The periplasmic heavy metal sensor from Caldithrix sp. poses a problem of mixed chemistry. Its site spans helices and a loop, crowded with arginines and interspersed with acidic and nonpolar side chains, and any group that a binder buries there must be compensated for the water it loses.

Target sequence: MRISNSVLKHTGLCCTIILFTLVGTILGQPRRRTLPDSSEIGVMVDTLAANLTLSDSVKSKVNRVYFASFTELKKELGGNRDDFRAMRNIRREITEKREKDTMALLNDKQKKAFTKIIEKRHNQMRERMKERRRQF

The binder is a 120-residue nanobody, starting as: QVQLQESGGGLVQAGGSLRLSCAASGRISSDDVMAWFRQTPGKEREFVAAINLGGDSTLYADSVKGRLTISRGNAKNTVSLQMNVLKPDDTAVYYCAALSDDSDDDQSYWGQGTQVTVSS

Structure prediction before any mutation:
């Protein structure tokens, strides 16, 4: 008994929907360490701007600093991924430049607040490095 | 490394309410941003709401302002998304993310997502 064209069309549509759903689910769910995309960078900047009470003008400038910084990071990581020490140094240098360039846009009150944020990040990095040594 | 676990998704009628929760384990700073994103099949992932873990700063997508509220949960390193006056357009998989401005390893971590379905 042959399958009618109507049944084949519904079967084809279901397969298309299932494949589309599976691809979307797989691509959208991995618990992976990834560099932030443009929307994530925007959220990071907007949240920082709210935390530091940035004017719209300063926020726009910080936004440009962040996008440029992560664009450079993506470029550098694409070229040197097999040398982990060089990659760590490149990440640190790019991050420190982003912090310096952001700091230069801030008033004195905002600089003090941002300095505390940076100090917390550095302390946490030191604690992570201690934990890694214990695991090895 | 950070592990994220979402909960609270489900089926709800239009106009109803739902509360999502995301628990983070591992090393998280009070300055890290926790955020909710959502995605429907065939569309790009959409930002919903964000909060720093210190609780001082929140951010919302325009499409959800006044209806959805992100807050710190009762447990340490937990955030909640209270969803009120839900619309069929809110149907999506909701993902929790932890976003770090620190380049020590990766800059973001993602949960597996929880389905929210709003019936009309």
């Amino acid at each position: 008994m042959r399958i009618s064209n109507s049944v084949l069309k519904h079967t084809g549509l279901c397969c298309t929907i299932i494949l589309f759903t599976l691809v979307g689910t797989i691509l959208g769910q991995p618990r992976r360490r990834t560099l932030p995309d443009s929307s994530e960078i925007g959220v990071m900047v907007d949240t920082l701007a709210a935390n530091l009470t940035l004017s719209d003008s300063v926020k726009s400038k910080v936004n440009r600093v962040y996008f440029a910084s992560f664009t450079e990071l993506k470029k550098e990581l694409g070229g040197n991924r097999d040398d982990f020490r060089a990659m760590r140094n490149i990440r640190r240098e790019i991050t420190e430049k982003r912090e310096k360039d952001t700091m230069a846009l801030l008033n004195d009150k905002q600089k003090k607040a941002f300095t505390k944020i940076i100090e917390k990040r550095h302390n946490q990095m030191r604690e992570r490095m201690k934990e890694r040594r214990r695991q090895f | 490394q950070v592990q994220l676990q979402e909960s609270g998704g489900g089926l709800v009628q239009a106009g109803g309410s739902l509360r999502l929760s995301c628990a983070a384990s591992g090393r998280i700073s009070s300055d890290d941003v926790m955020a909710w994103f959502r995605q429907t099949p065939g569309k790009e992932r959409e930002f919903v709401a964000a909060i720093n873990l210190g609780g001082d700063s929140t951010l919302y997508a325009d499409s959800v302002k006044g209806r959805l509220t992100i807050s710190r949960g009762n447990a340490k390193n937990t955030v909640s998304l209270q969803m009120n006056v839900l619309k069929p357009d809110d149907t999506a998989v909701y993902y929790c993310a932890a976003l770090s401005d620190d380049s020590d390893d990766d800059q973001s971590y993602w949960g597996q997502g929880t389905q929210v379905t709003v019936s009309s």

Numbering runs sequentially along each chain rather than by an antibody scheme. All structures and binding effects here are inferred by computation, not observed in experiments. Each mutant is made from, and compared with, the parent sequence, meaning the best design so far.

The first mutant changes S to Q at position 57 in CDR2, with D to Y at position 102 and S to W at position 103 in CDR3. The starting design has no reliable placement on the target, so the old contacts are unknown. The predicted verdict on these edits is reduced binding. The mutant cannot be placed reliably either, which leaves the loss unexplained.

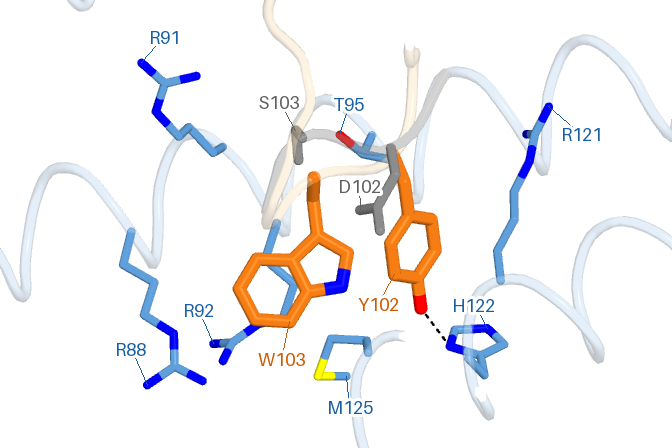
D to Y at position 102 and S to W at position 103 near target R88, R91 and M125, with old side chains gray, new ones orange and target residues blue. Here and below, any dashes link polar atoms that lie close in one sampled model; the discussion ignores those that don't recur across predictions.

The next mutant takes R to E at position 27 in CDR1, and L to D at position 99 and D to L at position 106 in CDR3, again with no known contacts to start from. Assessed in the model, it underperforms the parent sequence. Its pose stays uncertain and offers no structural reason.

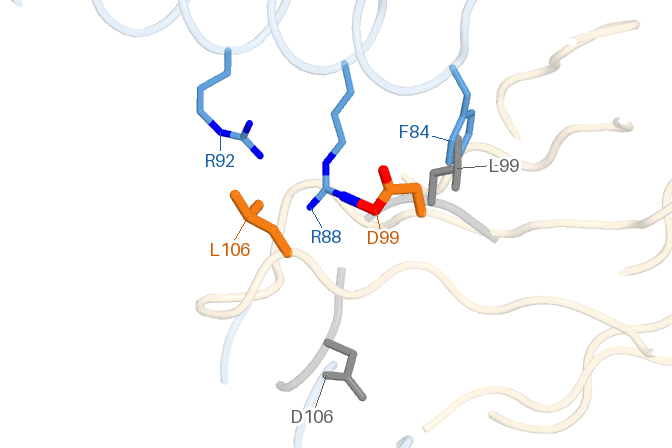
D to L at position 106 and L to D at position 99, with the parent overlaid on the mutant's pose and target F84, R88 and R92 drawn.

Still on the starting sequence, S to D at position 30 in CDR1 comes with Y to E at position 109 in CDR3. Under these edits, predicted binding is worse. No dependable pose emerges, suggesting that extra negative charge is not enough to engage this arginine-rich surface.

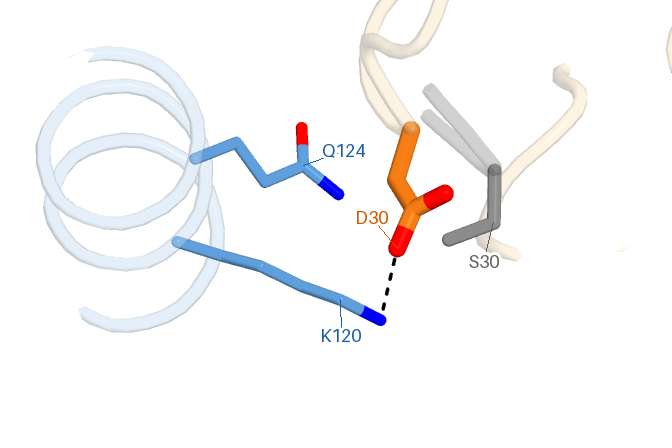
S to D at position 30, beside target K120 and Q124.

Next come S to W at position 30 in CDR1 and Q to Y at position 107 in CDR3, replacing polar residues whose partners are unknown. Following these edits, predicted binding is greatly enhanced, and the mutant becomes the parent sequence. There is now a defined pose, in which binder Y107 rests against target L35 and P36 in the loop and F70 and L73 on a helix, while binder W30 only grazes target Q124. An aromatic ring covering that nonpolar patch is the likelier source of the gain, although the edits are not tested separately.

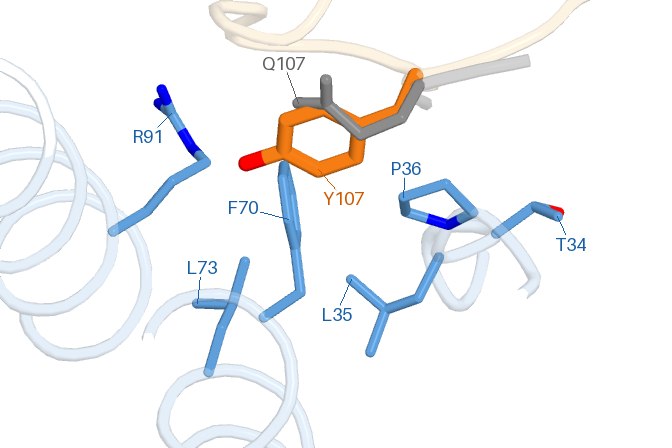
Q to Y at position 107, among target L35, P36, F70 and L73.

The next edits are S to D at position 29 in CDR1, where serine brushes target Q124, and Y to I at position 107, on the nonpolar patch. The binder's predicted affinity falls sharply, and its pose becomes uncertain again. Branched isoleucine may be a poor substitute for a broad, flat ring, though the new aspartate could also contribute.

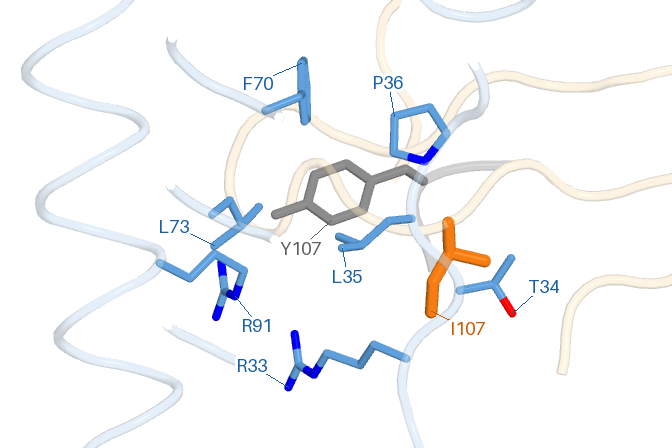
Y to I at position 107, overlaid on the parent's pose near target L35, P36, F70 and L73.

V to I at position 33 in CDR1 is paired with S to V at position 57 in CDR2. The old valine lies against target T47, and the serine hydrogen-bonds to target N51. These edits yield a binder predicted to be tighter, and both are carried forward. Binder I33 reaches target V43 and M44 as well as T47, while binder V57 trades the hydrogen bond for packing against target A50 and N51. Both plausibly improve the nonpolar fit along one helix.

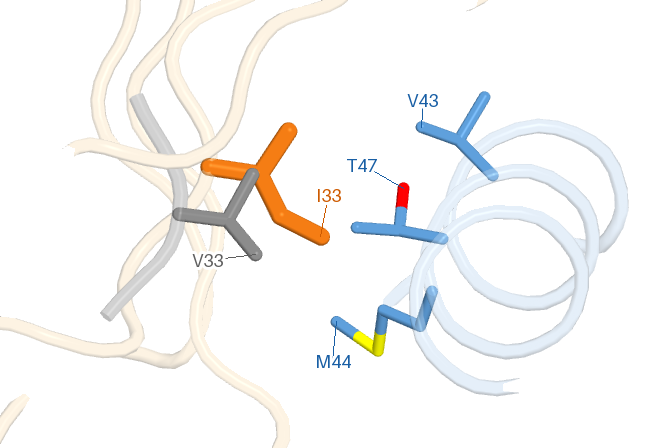
V to I at position 33, against target V43, M44 and T47.

On this parent, D to R at position 31 in CDR1 accompanies A to M at position 50 in CDR2. The aspartate forms a salt bridge with target R121, and the alanine just reaches target V43. The computed verdict is greatly reduced binding. Binder R31 finds no lasting partner, binder M50 meets target T47, and the pose moves. Binder I33 loses target V43 and M44, and binder S29 loses a hydrogen bond to target Q124. Either charge reversal beside an arginine or extra bulk against the helix could displace the nanobody.

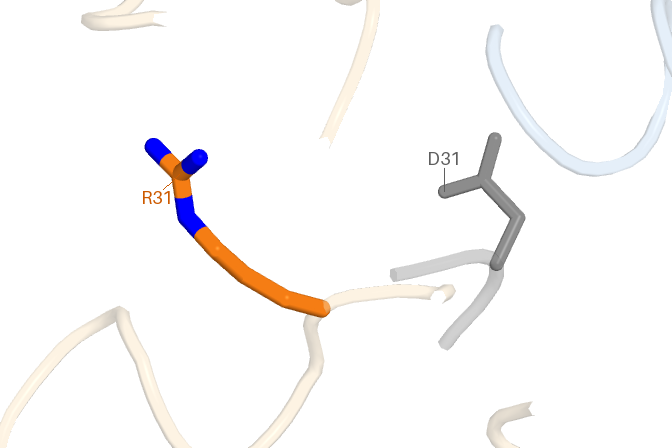
D to R at position 31, with the parent overlaid on the mutant's pose and no target residue near enough to draw.

Another mutant combines L to G at position 59 in CDR2 with D to R at position 105 in CDR3. The leucine lies on target D46 and T47, and the aspartate has a backbone hydrogen bond with target R33. This binder is predicted to underperform the parent sequence. Its G59 makes no stable contact, and its R105 gains a backbone hydrogen bond with target R91 but sits near the like charge of target R128. Binder I33 and Y107 each lose some packing. Lost nonpolar contact and repulsion probably outweigh gains such as a salt bridge from binder D104 to target R128.

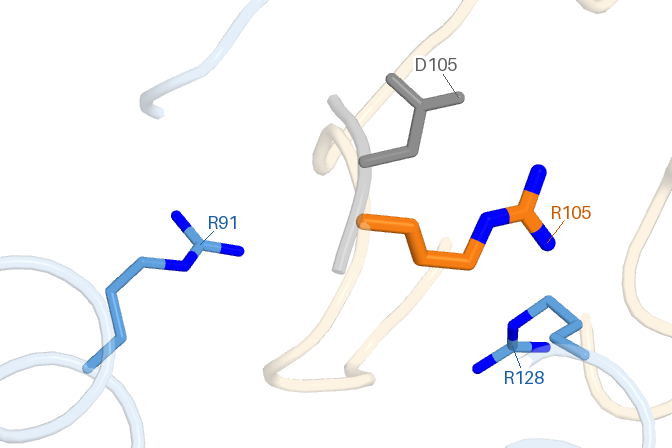
D to R at position 105 near target R91 and R128, with the parent overlaid on the mutant's pose.

Next are I to M at position 33 and L to Y at position 99. The isoleucine covers target V43, M44 and T47, and the leucine covers target E40 and V43. Under these edits, modelled binding is much worse, and no trustworthy pose remains. This helix face may lack room for longer or bulkier side chains, but there are no contacts to confirm it.

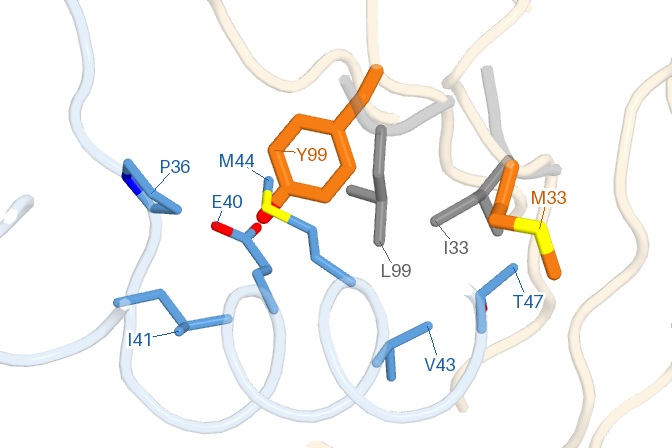
L to Y at position 99 and I to M at position 33, overlaid on the parent's pose near target E40, V43, M44 and T47.

W to E at position 30 and Y to E at position 107 replace two rings, the tryptophan lying against target K120 in this parent and the tyrosine on the nonpolar patch. Following these edits, predicted binding is greatly reduced. Binder E30 forms a salt bridge with target K120, and binder E107 pairs with target R33 and R91 but leaves the patch. Salt bridges, which compete with water, apparently do not repay the lost aromatic packing.

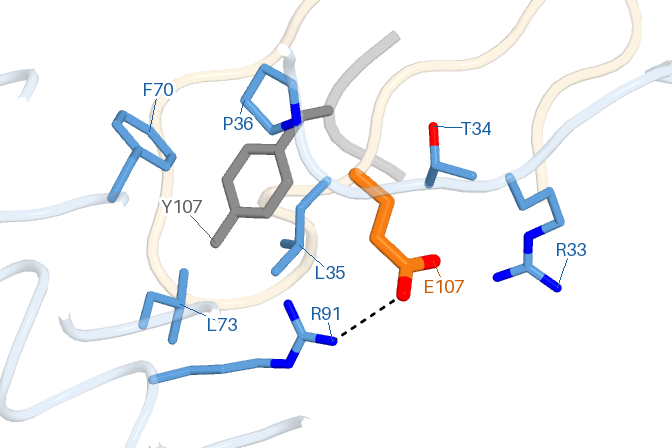
Y to E at position 107, with target R33, L35, F70, L73 and R91.

Y to E at position 107 is then combined with D to Y at position 104, a CDR3 aspartate that pairs with target R88. With the binder modified this way, its computed affinity falls steeply. In an altered pose, binder Y104 lies against target R88, R92 and M125. Binder E107 keeps target L35 and P36 and bridges to R91, but loses F70 and L73. A ring elsewhere in CDR3 does not seem to replace the one at 107.

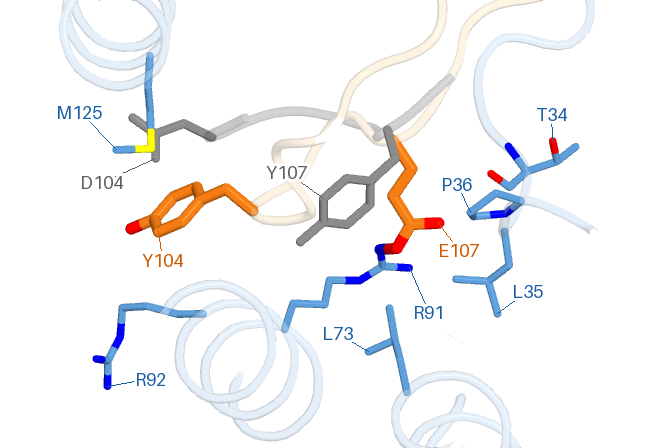
Y to E at position 107 and D to Y at position 104 near target L35, P36, R91 and M125, with the parent overlaid on the mutant's pose.

The next CDR3 mutant has L to I at position 99, which contacts target E40 and V43, and D to T at position 102, which skims target M125. These edits yield a binder predicted to be about equivalent to the parent sequence, and they are not kept. Binder I99 adds target M44, and binder T102 meets target T95 and R121. However, binder I33 loses target M44, and binder S103 and D105 lose backbone hydrogen bonds with target R33, so gains and losses may cancel.

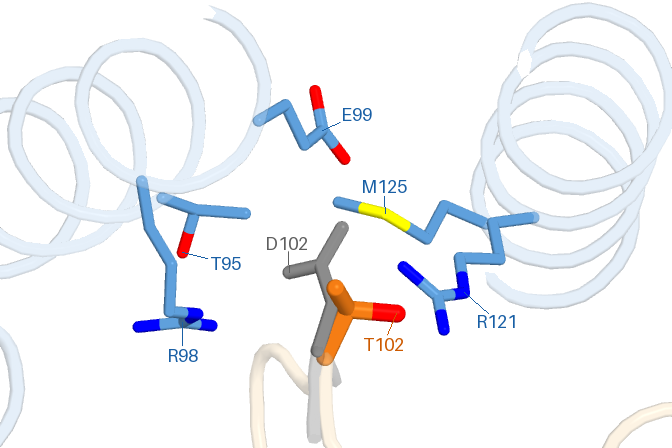
D to T at position 102, near target T95, R121 and M125.

D to S at position 101 in CDR3 comes with Y to L at position 107 on the patch. The aspartate has a salt bridge with target R121, a hydrogen bond to Y66 and a backbone hydrogen bond with R98. The predicted verdict is much weaker binding. Binder S101 keeps the backbone bond, but only hydrogen-bonds to target R121 and loses Y66. The nanobody repositions, with its L107 against target R33, T34 and L35 rather than F70 and L73. Weakening either anchor could account for the drop.

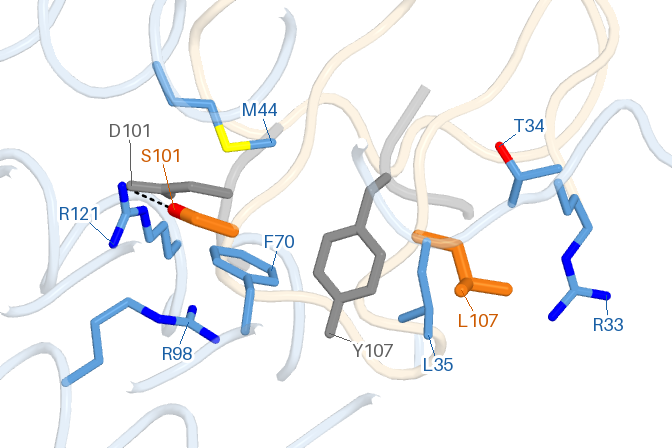
Y to L at position 107 and D to S at position 101, with target L35, F70, R98 and R121.

W to S at position 30 restores the starting residue where tryptophan meets target K120, alongside Y to E at position 107. Assessed in the model, the binder falls far short of the parent sequence. Its S30 hydrogen-bonds to target Q124, the pose changes, and its E107 again pairs with target R33 and R91. Every glutamate mutant at 107 gives up target F70 and L73 whatever its companion edit, pointing to that packing as a shared cause.

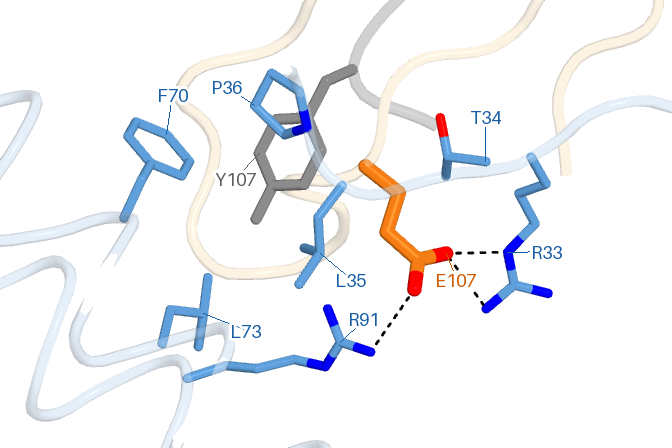
Y to E at position 107, with target R33, T34, F70, L73 and R91.

Next, D to Q at position 104 and S to A at position 108 alter CDR3 residues that form a salt bridge with target R88 and a hydrogen bond to target E40, respectively. Under these edits, expected binding is far worse. Binder Q104 lies against target R88 and M125, and binder A108 scarcely reaches target E40. Two polar interactions seem to be surrendered for little return, and their shares cannot be separated.

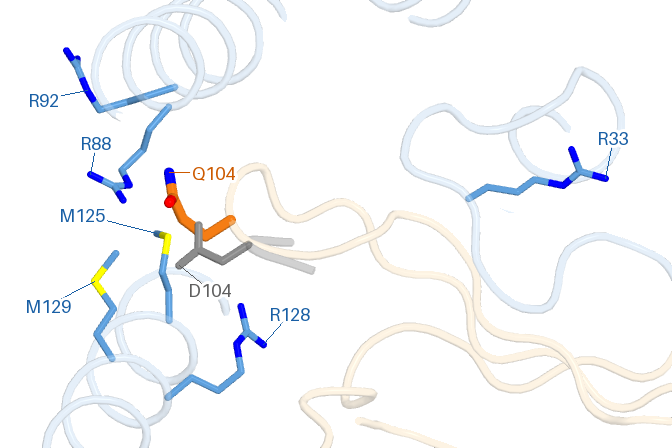
D to Q at position 104, near target R88, R92 and M125.

Another mutant carries I to R at position 33, L to W at position 59 and D to S at position 102. The isoleucine and leucine contact the target helix between V43 and T47, and the aspartate lightly touches target M125. Following these edits, modelled binding is severely reduced, with no credible pose. Burying a charge against target V43 and M44 is a plausible cause, as is crowding by tryptophan.

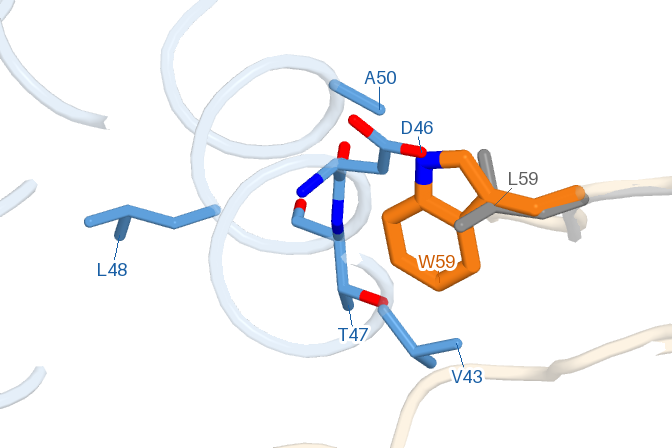
L to W at position 59, overlaid on the parent's pose near target D46, T47 and A50.

CDR3 then receives L to I at position 99, S to R at position 100 and D to L at position 104. The old leucine contacts target E40 and V43, the serine grazes target M44, and the aspartate pairs with target R88. With these edits the binder's predicted affinity rises, and all three are kept. Binder I99 adds target M44 as binder I33 loses it. Binder L104 packs against target R88 and M125 and makes a backbone hydrogen bond with R91, while binder R100 lies along target R128 despite their like charges. Leucine may suit methionine and the hydrocarbon stem of arginine better than glutamine does, but no edit is isolated here.

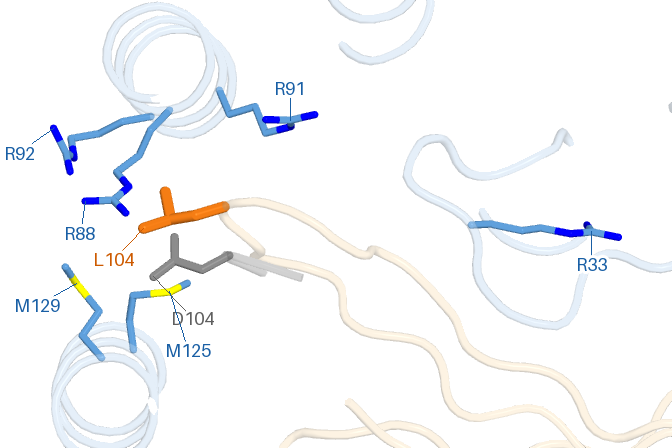
D to L at position 104, among target R88, R91 and M125.

This mutant is the best design overall, with a confidently modelled interface and predicted binding far better than that of the start. It carries W30, I33, V57, I99, R100, L104 and Y107.

Final sequence: QVQLQESGGGLVQAGGSLRLSCAASGRISWDDIMAWFRQTPGKEREFVAAINLGGDVTLYADSVKGRLTISRGNAKNTVSLQMNVLKPDDTAVYYCAAIRDDSLDDYSYWGQGTQVTVSS

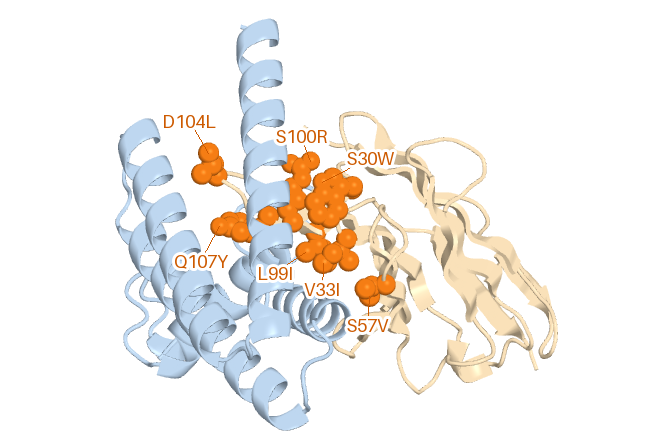
The whole final complex, with the target pale blue, the binder pale orange and side chains that differ from the start as orange spheres.

The predictions favor, most consistently, a tyrosine at binder position 107 covering target P36, F70 and L73. They also favor medium-sized aliphatic side chains at binder positions 33, 57, 59 and 99, along the target helix from E40 to N51. Tryptophan at 30, arginine at 100 and leucine at 104 belong to the favored design, though each arrives with other edits. Polar groups appear useful where they have specific partners, notably binder D101 with target Y66, R98 and R121, and binder S108 with target E40.

With the caution that every mutant combines edits, the predictions disfavor glutamate or an aliphatic residue at binder position 107, bulky or charged replacements against that helix, glycine at 59, and arginine in place of the aspartates at 31 and 105. For all its arginines, this target is not predicted to reward salt bridges gained at the expense of nonpolar packing.